Client: My target is L-2-amino-thiazoline-4-carboxylic acid hydrolase from Chloroflexota: MLGMPHSRRWNKLLADSHGRQAASTIMLNAQGEYQQLMAVVPSIPARTHALRNCLKTRIYPGLALYRALLEDSPDTAQTLNLVERLLRADFFSGISRGIRLMNSLPDPFPLIRPVLKMMTRQQYLPGSQMVIEDSPDCFAINTTHCFTLDVLTALNARELTTLYCKTDDWLSEALPKVHWLRTKTLARGDKLCDFRWCRYV

My starting design is an 83-residue minibinder: MKKYTLAEAIALLVEVARTDGDVDSVVEVAREIAPNLTEEQEEFFRELIESFMKHMGDSSNSSLRDYLSFLLSMMGIDLEDDN

Structure prediction before any mutation:
């Protein structure tokens, strides 16, 4: 049996808000949705290990949770708000030590810039990004295709995509010594996403 | 001779940093795997390690482990370790 990532943390939080019985039922249904999603070859190819891992640990768990919560209460707006809270609650699992390390430095950008460069090589669709700036002061890209948007659109859950866009905002809030800017997203209907990470003066 | 992907190479370095806990061991393993890397991958590793040594050179080996683990996480590589 494939265990859905995040299930322990999400179950605990749902138990606090919905009671243990309701939390257990929601999470059992989510696990069933997750297993079904994992069993089917995705219509959108995940050609890199990072994209396959993104499906396994981010997109499919969030979608499974969303579907299970809609079965419990069919209010889409309320469900999206709850999914956002649950996604955020376990977002920093596994990276918190690295974030504390970066924040311990007066200027972490020289260490963060190569990480961002490799992140975009590994997590973005090949050929979908254009480097706008790559300098000691700024790393900036535009992206014209979003794997998460494509997958969720194909699975009839396009509305969930913006919650994954917000994860970049959450990461940036956790790295206050790096200036983050994004004014356009494909998920909102813009022609591109305009990611900018710059050192402060 | 096995060619490593960049992710496999970084995962090996994280494992060395986790088990041995010193920067010299990580550098030595990086030298051993360098012939199996592309020229671009080798240059990336050189720049990465040089930047770390410049900005964190007096830090503990746990700092190198944390930095490399942060890199892997940001690359979307799942390290299923309980550490």
């Amino acid at each position: 049996m494939l265990g859905m990532p995040h299930s322990r943390r999400w179950n605990k939080l749902l138990a606090d808000s919905h009671g243990r019985q309701a939390a257990s039922t929601i999470m059992l249904n989510a696990q069933g949705e997750y297993q079904q999603l994992m069993a089917v070859v995705p219509s959108i190819p995940a050609r890199t290990h990072a994209l396959r891992n993104c499906l396994k640990t981010r997109i499919y768990p969030g979608l499974a949770l969303y579907r299970a919560l809609l079965e419990d209460s069919p209010d889409t707006a309320q469900t999206l708000n709850l999914v956002e809270r649950l996604l955020r609650a376990d977002f920093f699992s596994g990276i918190s030590r690295g974030i504390r390390l970066m924040n311990s430095l007066p200027d972490p950008f020289p260490l963060i810039r190569p990480v961002l460069k490799m992140m975009t090589r590994q997590q973005y669709l090949p050929g979908s990004q254009m480097v706008i700036e790559d300098s000691p002061d700024c790393f900036a890209i535009n992206t014209t295709h979003c794997f998460t948007l494509d997958v969720l659109t194909a699975l009839n859950a396009r509305e969930l995509t913006t919650l994954y866009c917000k994860t970049d905002d959450w990461l940036s809030e956790a790295l206050p010594k790096v200036h983050w800017l994004r004014t356009k997203t494909l998920a909102r209907g813009d022609k591109l996403c305009d990611f900018r990470w710059c050192r402060y003066v | 001779m096995k060619k490593y992907t960049l992710a496999e190479a970084i995962a090996l370095l994280v494992e060395v940093a986790r088990t041995d806990g010193d920067v010299d061991s990580v550098v030595e393993v990086a030298r051993e795997i360098a012939p199996n890397l592309t020229e671009e991958q080798e240059e990336f590793f050189r720049e990465l390690i040089e930047s770390f040594m410049k900005h964190m050179g007096d830090s503990s080996n746990s700092s190198l482990r944390d930095y490399l683990s942060f890199l892997l996480s940001m690359m979307g590589i799942d390290l299923e370790d309980d550490n």

Where does it sit?

Consultant: Mainly through its third and fourth helices, it covers a largely helical, hydrophobic patch that includes target Ile95, Met102, Leu111, Pro114, Val115 and Met118, with Arg97 and Arg121 nearby. All structures and changes in binding here are computed, not measured.

Client: Binder Tyr67, in helix 4, touches target Met102, Leu111 and Val115 and hydrogen-bonds to the Leu111 backbone. Explain what Y67S does to binding.

Consultant: It is predicted to impair binding severely. No reliable pose emerges, probably because serine is too short to replace the ring or reach that backbone.

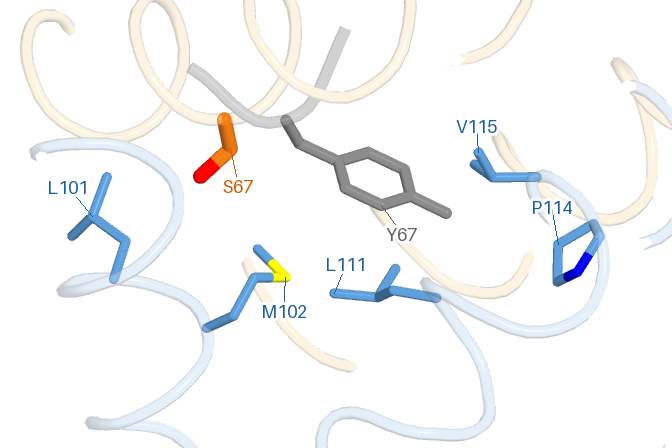
Y67S beside target Met102, Leu111 and Val115, with the old side chain gray, the new one orange and target residues blue. These views use one predicted model apiece and draw its polar contacts as dashes; some don't hold up in repeat predictions, and the text doesn't count them.

Client: Binder Asn83, at the chain's end, has no lasting target contact. If the binder carried N83Q, would binding get stronger?

Consultant: No, predicted binding stays about the same. Glutamine finds no steady partner either, so the starting design remains the running best.

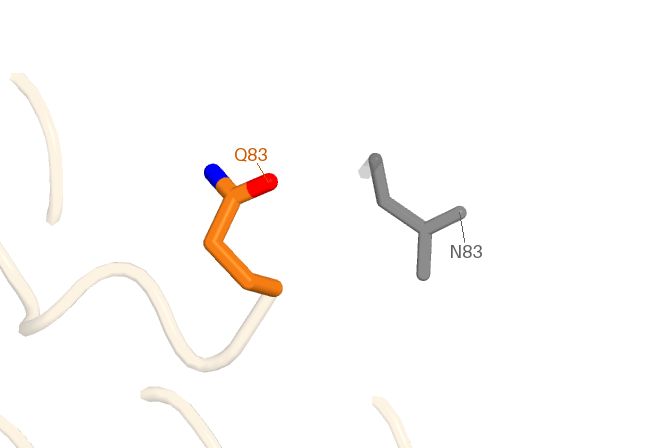
N83Q, with the old binder laid onto the new pose and no target residue close enough to draw.

Client: Back to binder Tyr67, with its ring packing and backbone hydrogen bond. Can Y67F out-bind the running best?

Consultant: No, it is predicted to fall short. Phenylalanine still meets target Met102 and Leu111 but loses Val115 and the hydrogen bond. The milder loss than with serine suggests that both ring and hydroxyl contribute.

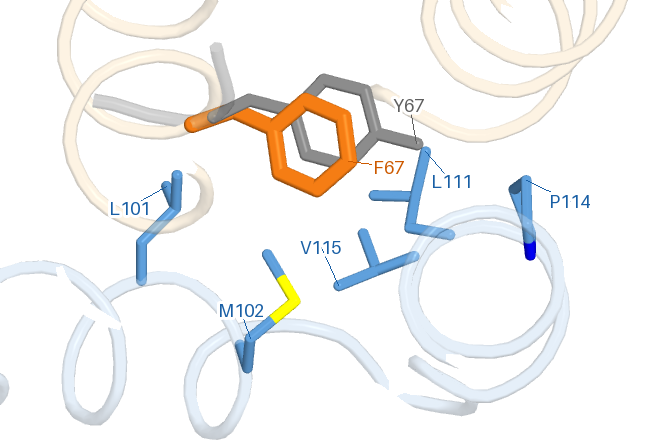
Y67F beside target Met102, Leu111 and Val115.

Client: Binder His55, in helix 3, rests against target Pro110 and Leu111. What does H55Y do?

Consultant: It impairs modelled binding. Tyrosine keeps only Pro110, and salt bridges gained elsewhere do not make up the difference. The larger ring may fit this spot less well.

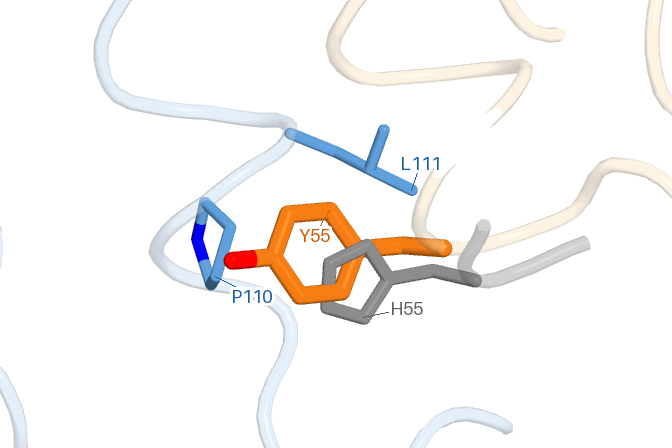
H55Y beside target Pro110 and Leu111.

Client: Binder Asp78, in a loop, grazes target Asn53 and Thr57. Would D78R make binding stronger?

Consultant: No, it is expected to weaken instead. There is no dependable pose to explain why, though a positive charge near target Arg52 and Lys56 could be unfavorable.

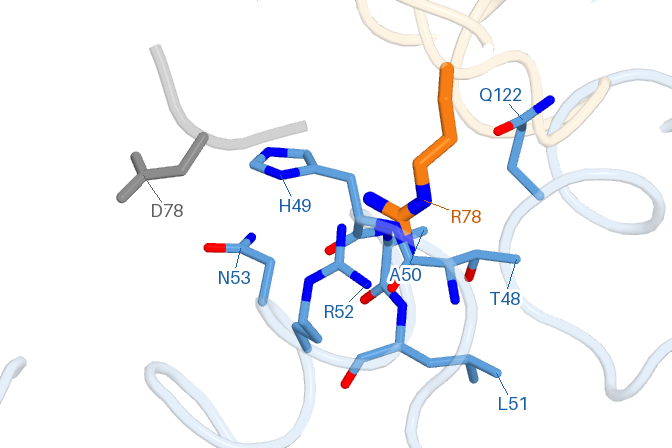
D78R laid onto the earlier design's pose, near target His49, Arg52 and Asn53.

Client: Binder Met74, in helix 4, lies against target Val115 and Leu171, with a backbone hydrogen bond to target Gln123. Can M74K beat the running best?

Consultant: No, it falls far short in the prediction, with no convincing bound arrangement. Burying lysine's charge among hydrophobic side chains is probably costly.

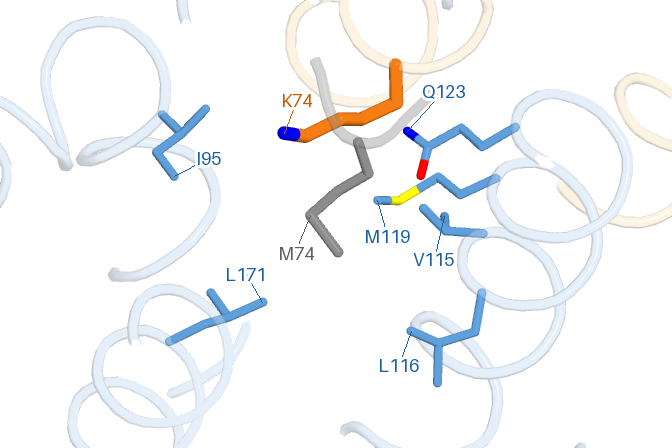
M74K among target Ile95, Val115, Met119 and Leu171.

Client: Binder Asn36 sits in a loop without a steady target partner. Explain what N36S does.

Consultant: It leaves predicted binding essentially unchanged. Serine also makes no lasting contact, so there seems little to gain or lose.

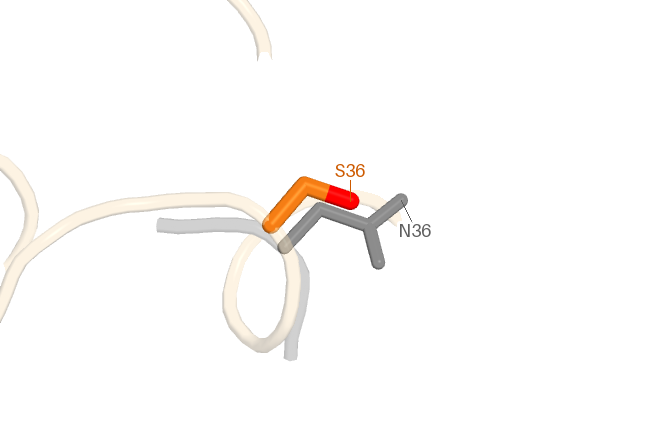
N36S, with no target residue close enough to draw.

Client: Binder Glu40, in helix 3, forms a salt bridge with target Arg121. With E40N, would binding get stronger?

Consultant: Yes, it is predicted to strengthen, and this becomes the running best. Asn40 has no steady contact here, but binder Thr5 and Glu39 now reach target His49, and binder Arg65 no longer sits near the like-charged target Arg97. Some helix 4 packing is lost. Giving up the salt bridge may let the binder settle better overall.

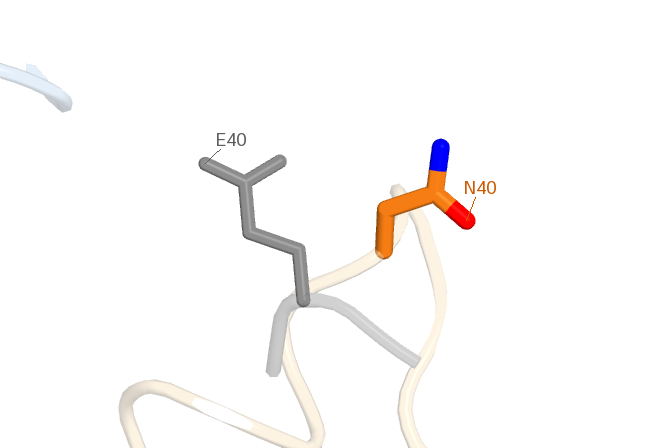
E40N, with the old binder laid onto the new pose and no target residue near enough to show.

Client: Binder Leu48, in helix 3, touches target Pro114. Can adding L48A out-bind the running best?

Consultant: Yes, by prediction it can, and the swap is carried forward with E40N. Alanine still touches Pro114, while binder Gln41 gains packing and a hydrogen bond to the backbone at target Met118. A smaller side chain plausibly lets the helix lie more comfortably.

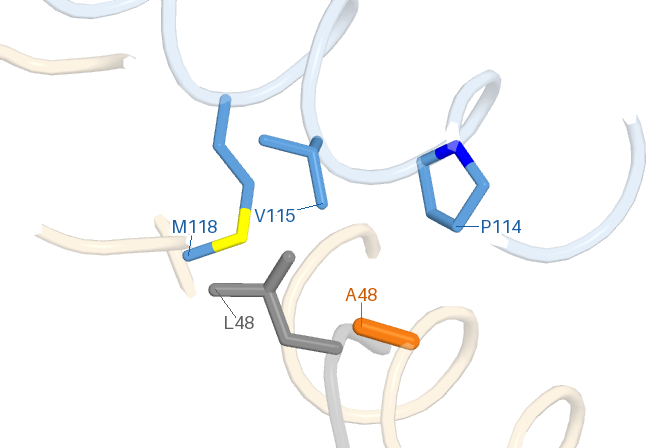
L48A beside target Pro114, Val115 and Met118.

Client: Binder Phe70, in helix 4, nestles among target Ile95, Gly98, Met102, Ile112 and Val115. What does F70Y do to binding?

Consultant: It impairs computed binding. Tyrosine keeps those neighbors and adds target Ile99, but its hydroxyl probably pays a price for leaving water to enter a greasy pocket. More contact need not mean a better fit.

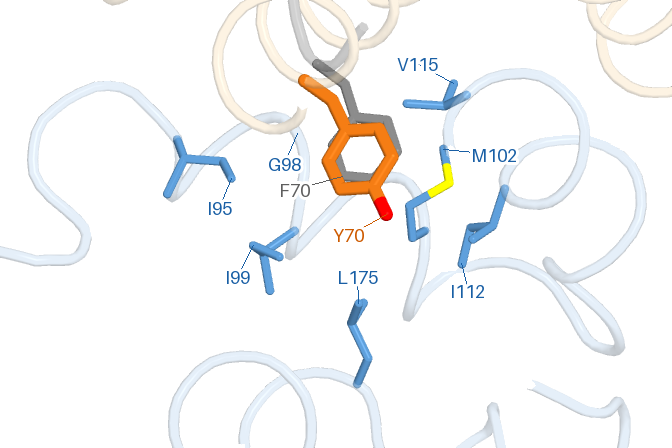
F70Y among target Ile95, Ile99, Met102 and Val115.

Client: Binder Glu47, in helix 3, forms salt bridges with target Arg113 and Lys117 and touches Pro114. Would E47F strengthen binding?

Consultant: No, modelled binding stays about level, and the swap is not kept. Phenylalanine lies against the same residues, so packing may compensate for the lost charge pairing.

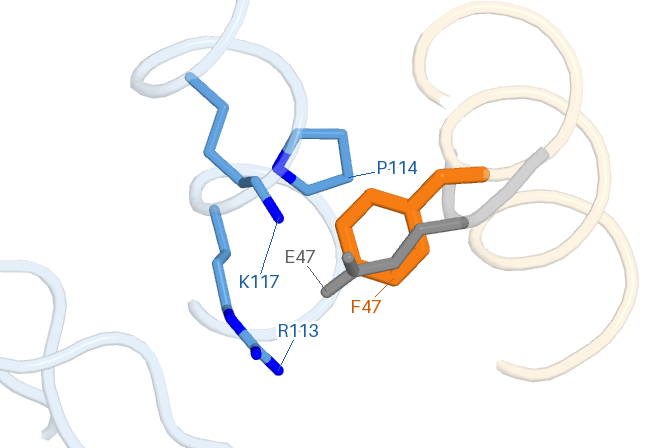
E47F beside target Arg113, Pro114 and Lys117.

Client: Return to binder Phe70, in the pocket bounded by target Ile95, Met102 and Val115. Can F70L outdo the running best?

Consultant: No, it is predicted to fall far short. Leucine retains only target Ile95 and Gly98. Being hydrophobic is apparently insufficient without the ring's reach.

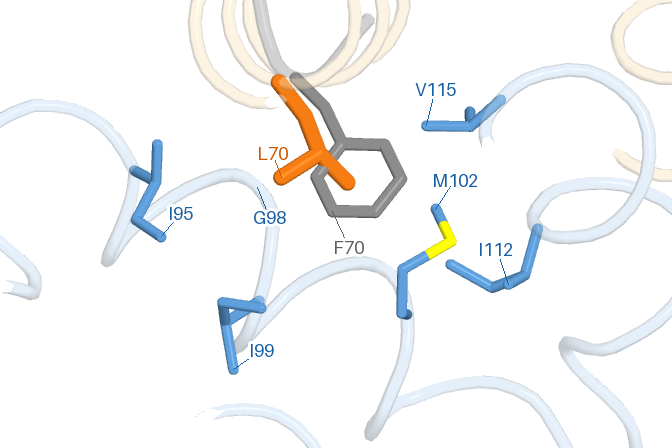
F70L among target Ile95, Gly98, Met102 and Val115.

Client: In the running best, binder Met74 touches target Ile95, Val115 and Leu171. Explain what M74A does.

Consultant: It greatly enhances predicted binding and joins E40N and L48A. Alanine meets target Met118 and Met119, with a backbone hydrogen bond to Gln122. Elsewhere, binder Asn36 engages target His49, while binder Leu6 and Glu39 lose contacts. Removing bulk may let the binder reseat, without the charge that lysine brings.

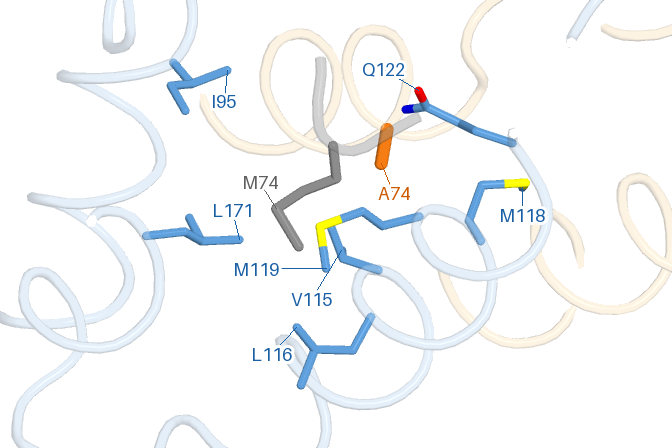
M74A among target Val115, Met118, Met119 and Gln122.

Client: Binder Leu71, in helix 4, only brushes target Val115 and Met118. If the binder carried L71F, would binding get stronger?

Consultant: No, it is expected to weaken sharply. The ring makes fuller contact with both, but binder Asn36 loses its packing against target His49, and binder Ser69 its hydrogen bond to target Gly94. The added bulk may wedge the surfaces apart.

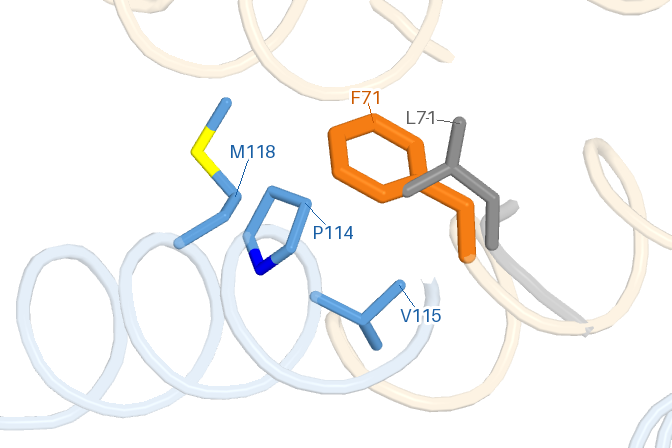
L71F beside target Pro114, Val115 and Met118.

Client: Binder Ser69, in helix 4, hydrogen-bonds to the backbone of target Gly94. Can S69R out-bind the running best?

Consultant: No, this trial is a predicted tie, so serine stays. Arginine only skims target Gly94 and Ile95, which suggests that the hydrogen bond alone matters little.

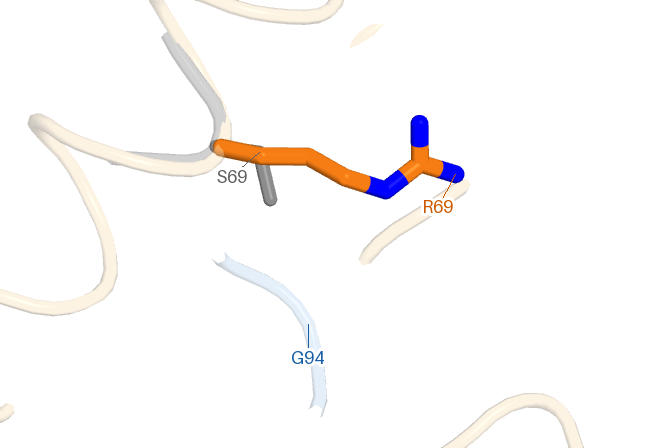
S69R beside target Gly94.

Client: Which design comes out best overall?

Consultant: The one carrying E40N, L48A and M74A, predicted to bind far better than the start, with a confidently modelled interface: MKKYTLAEAIALLVEVARTDGDVDSVVEVAREIAPNLTENQEEFFREAIESFMKHMGDSSNSSLRDYLSFLLSAMGIDLEDDN

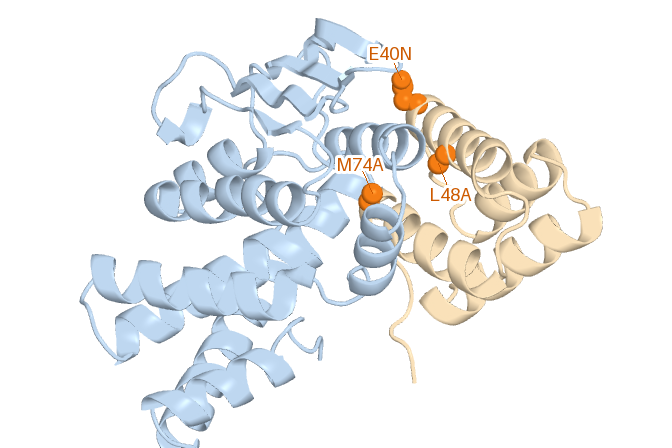
The final complex, with the target pale blue, the binder pale orange and the side chains changed by E40N, L48A and M74A as orange spheres.

Client: What does this target want from a binder?

Consultant: The predictions favor two aromatic anchors on binder helix 4: Tyr67, whose hydroxyl reaches the backbone of target Leu111, and Phe70, whose plain ring fills the pocket around target Ile95, Met102 and Val115. Around them, they favor small side chains, with alanine at binder positions 48 and 74, and leucine over phenylalanine at 71.

Toward the binder's edges, they prefer His55, Asp78 and Asn40. In the final model, Asp78 pairs with target Lys56 and Asn40 hydrogen-bonds to target Arg121. Binder positions 47, 69 and 83 tolerate the swaps tried, as does 36, though that trial precedes its contact with target His49.

The predictions argue against shrinking either anchor, removing the hydroxyl at 67 or adding one at 70, putting positive charge at 74 or 78, and adding bulk at 55 or 71.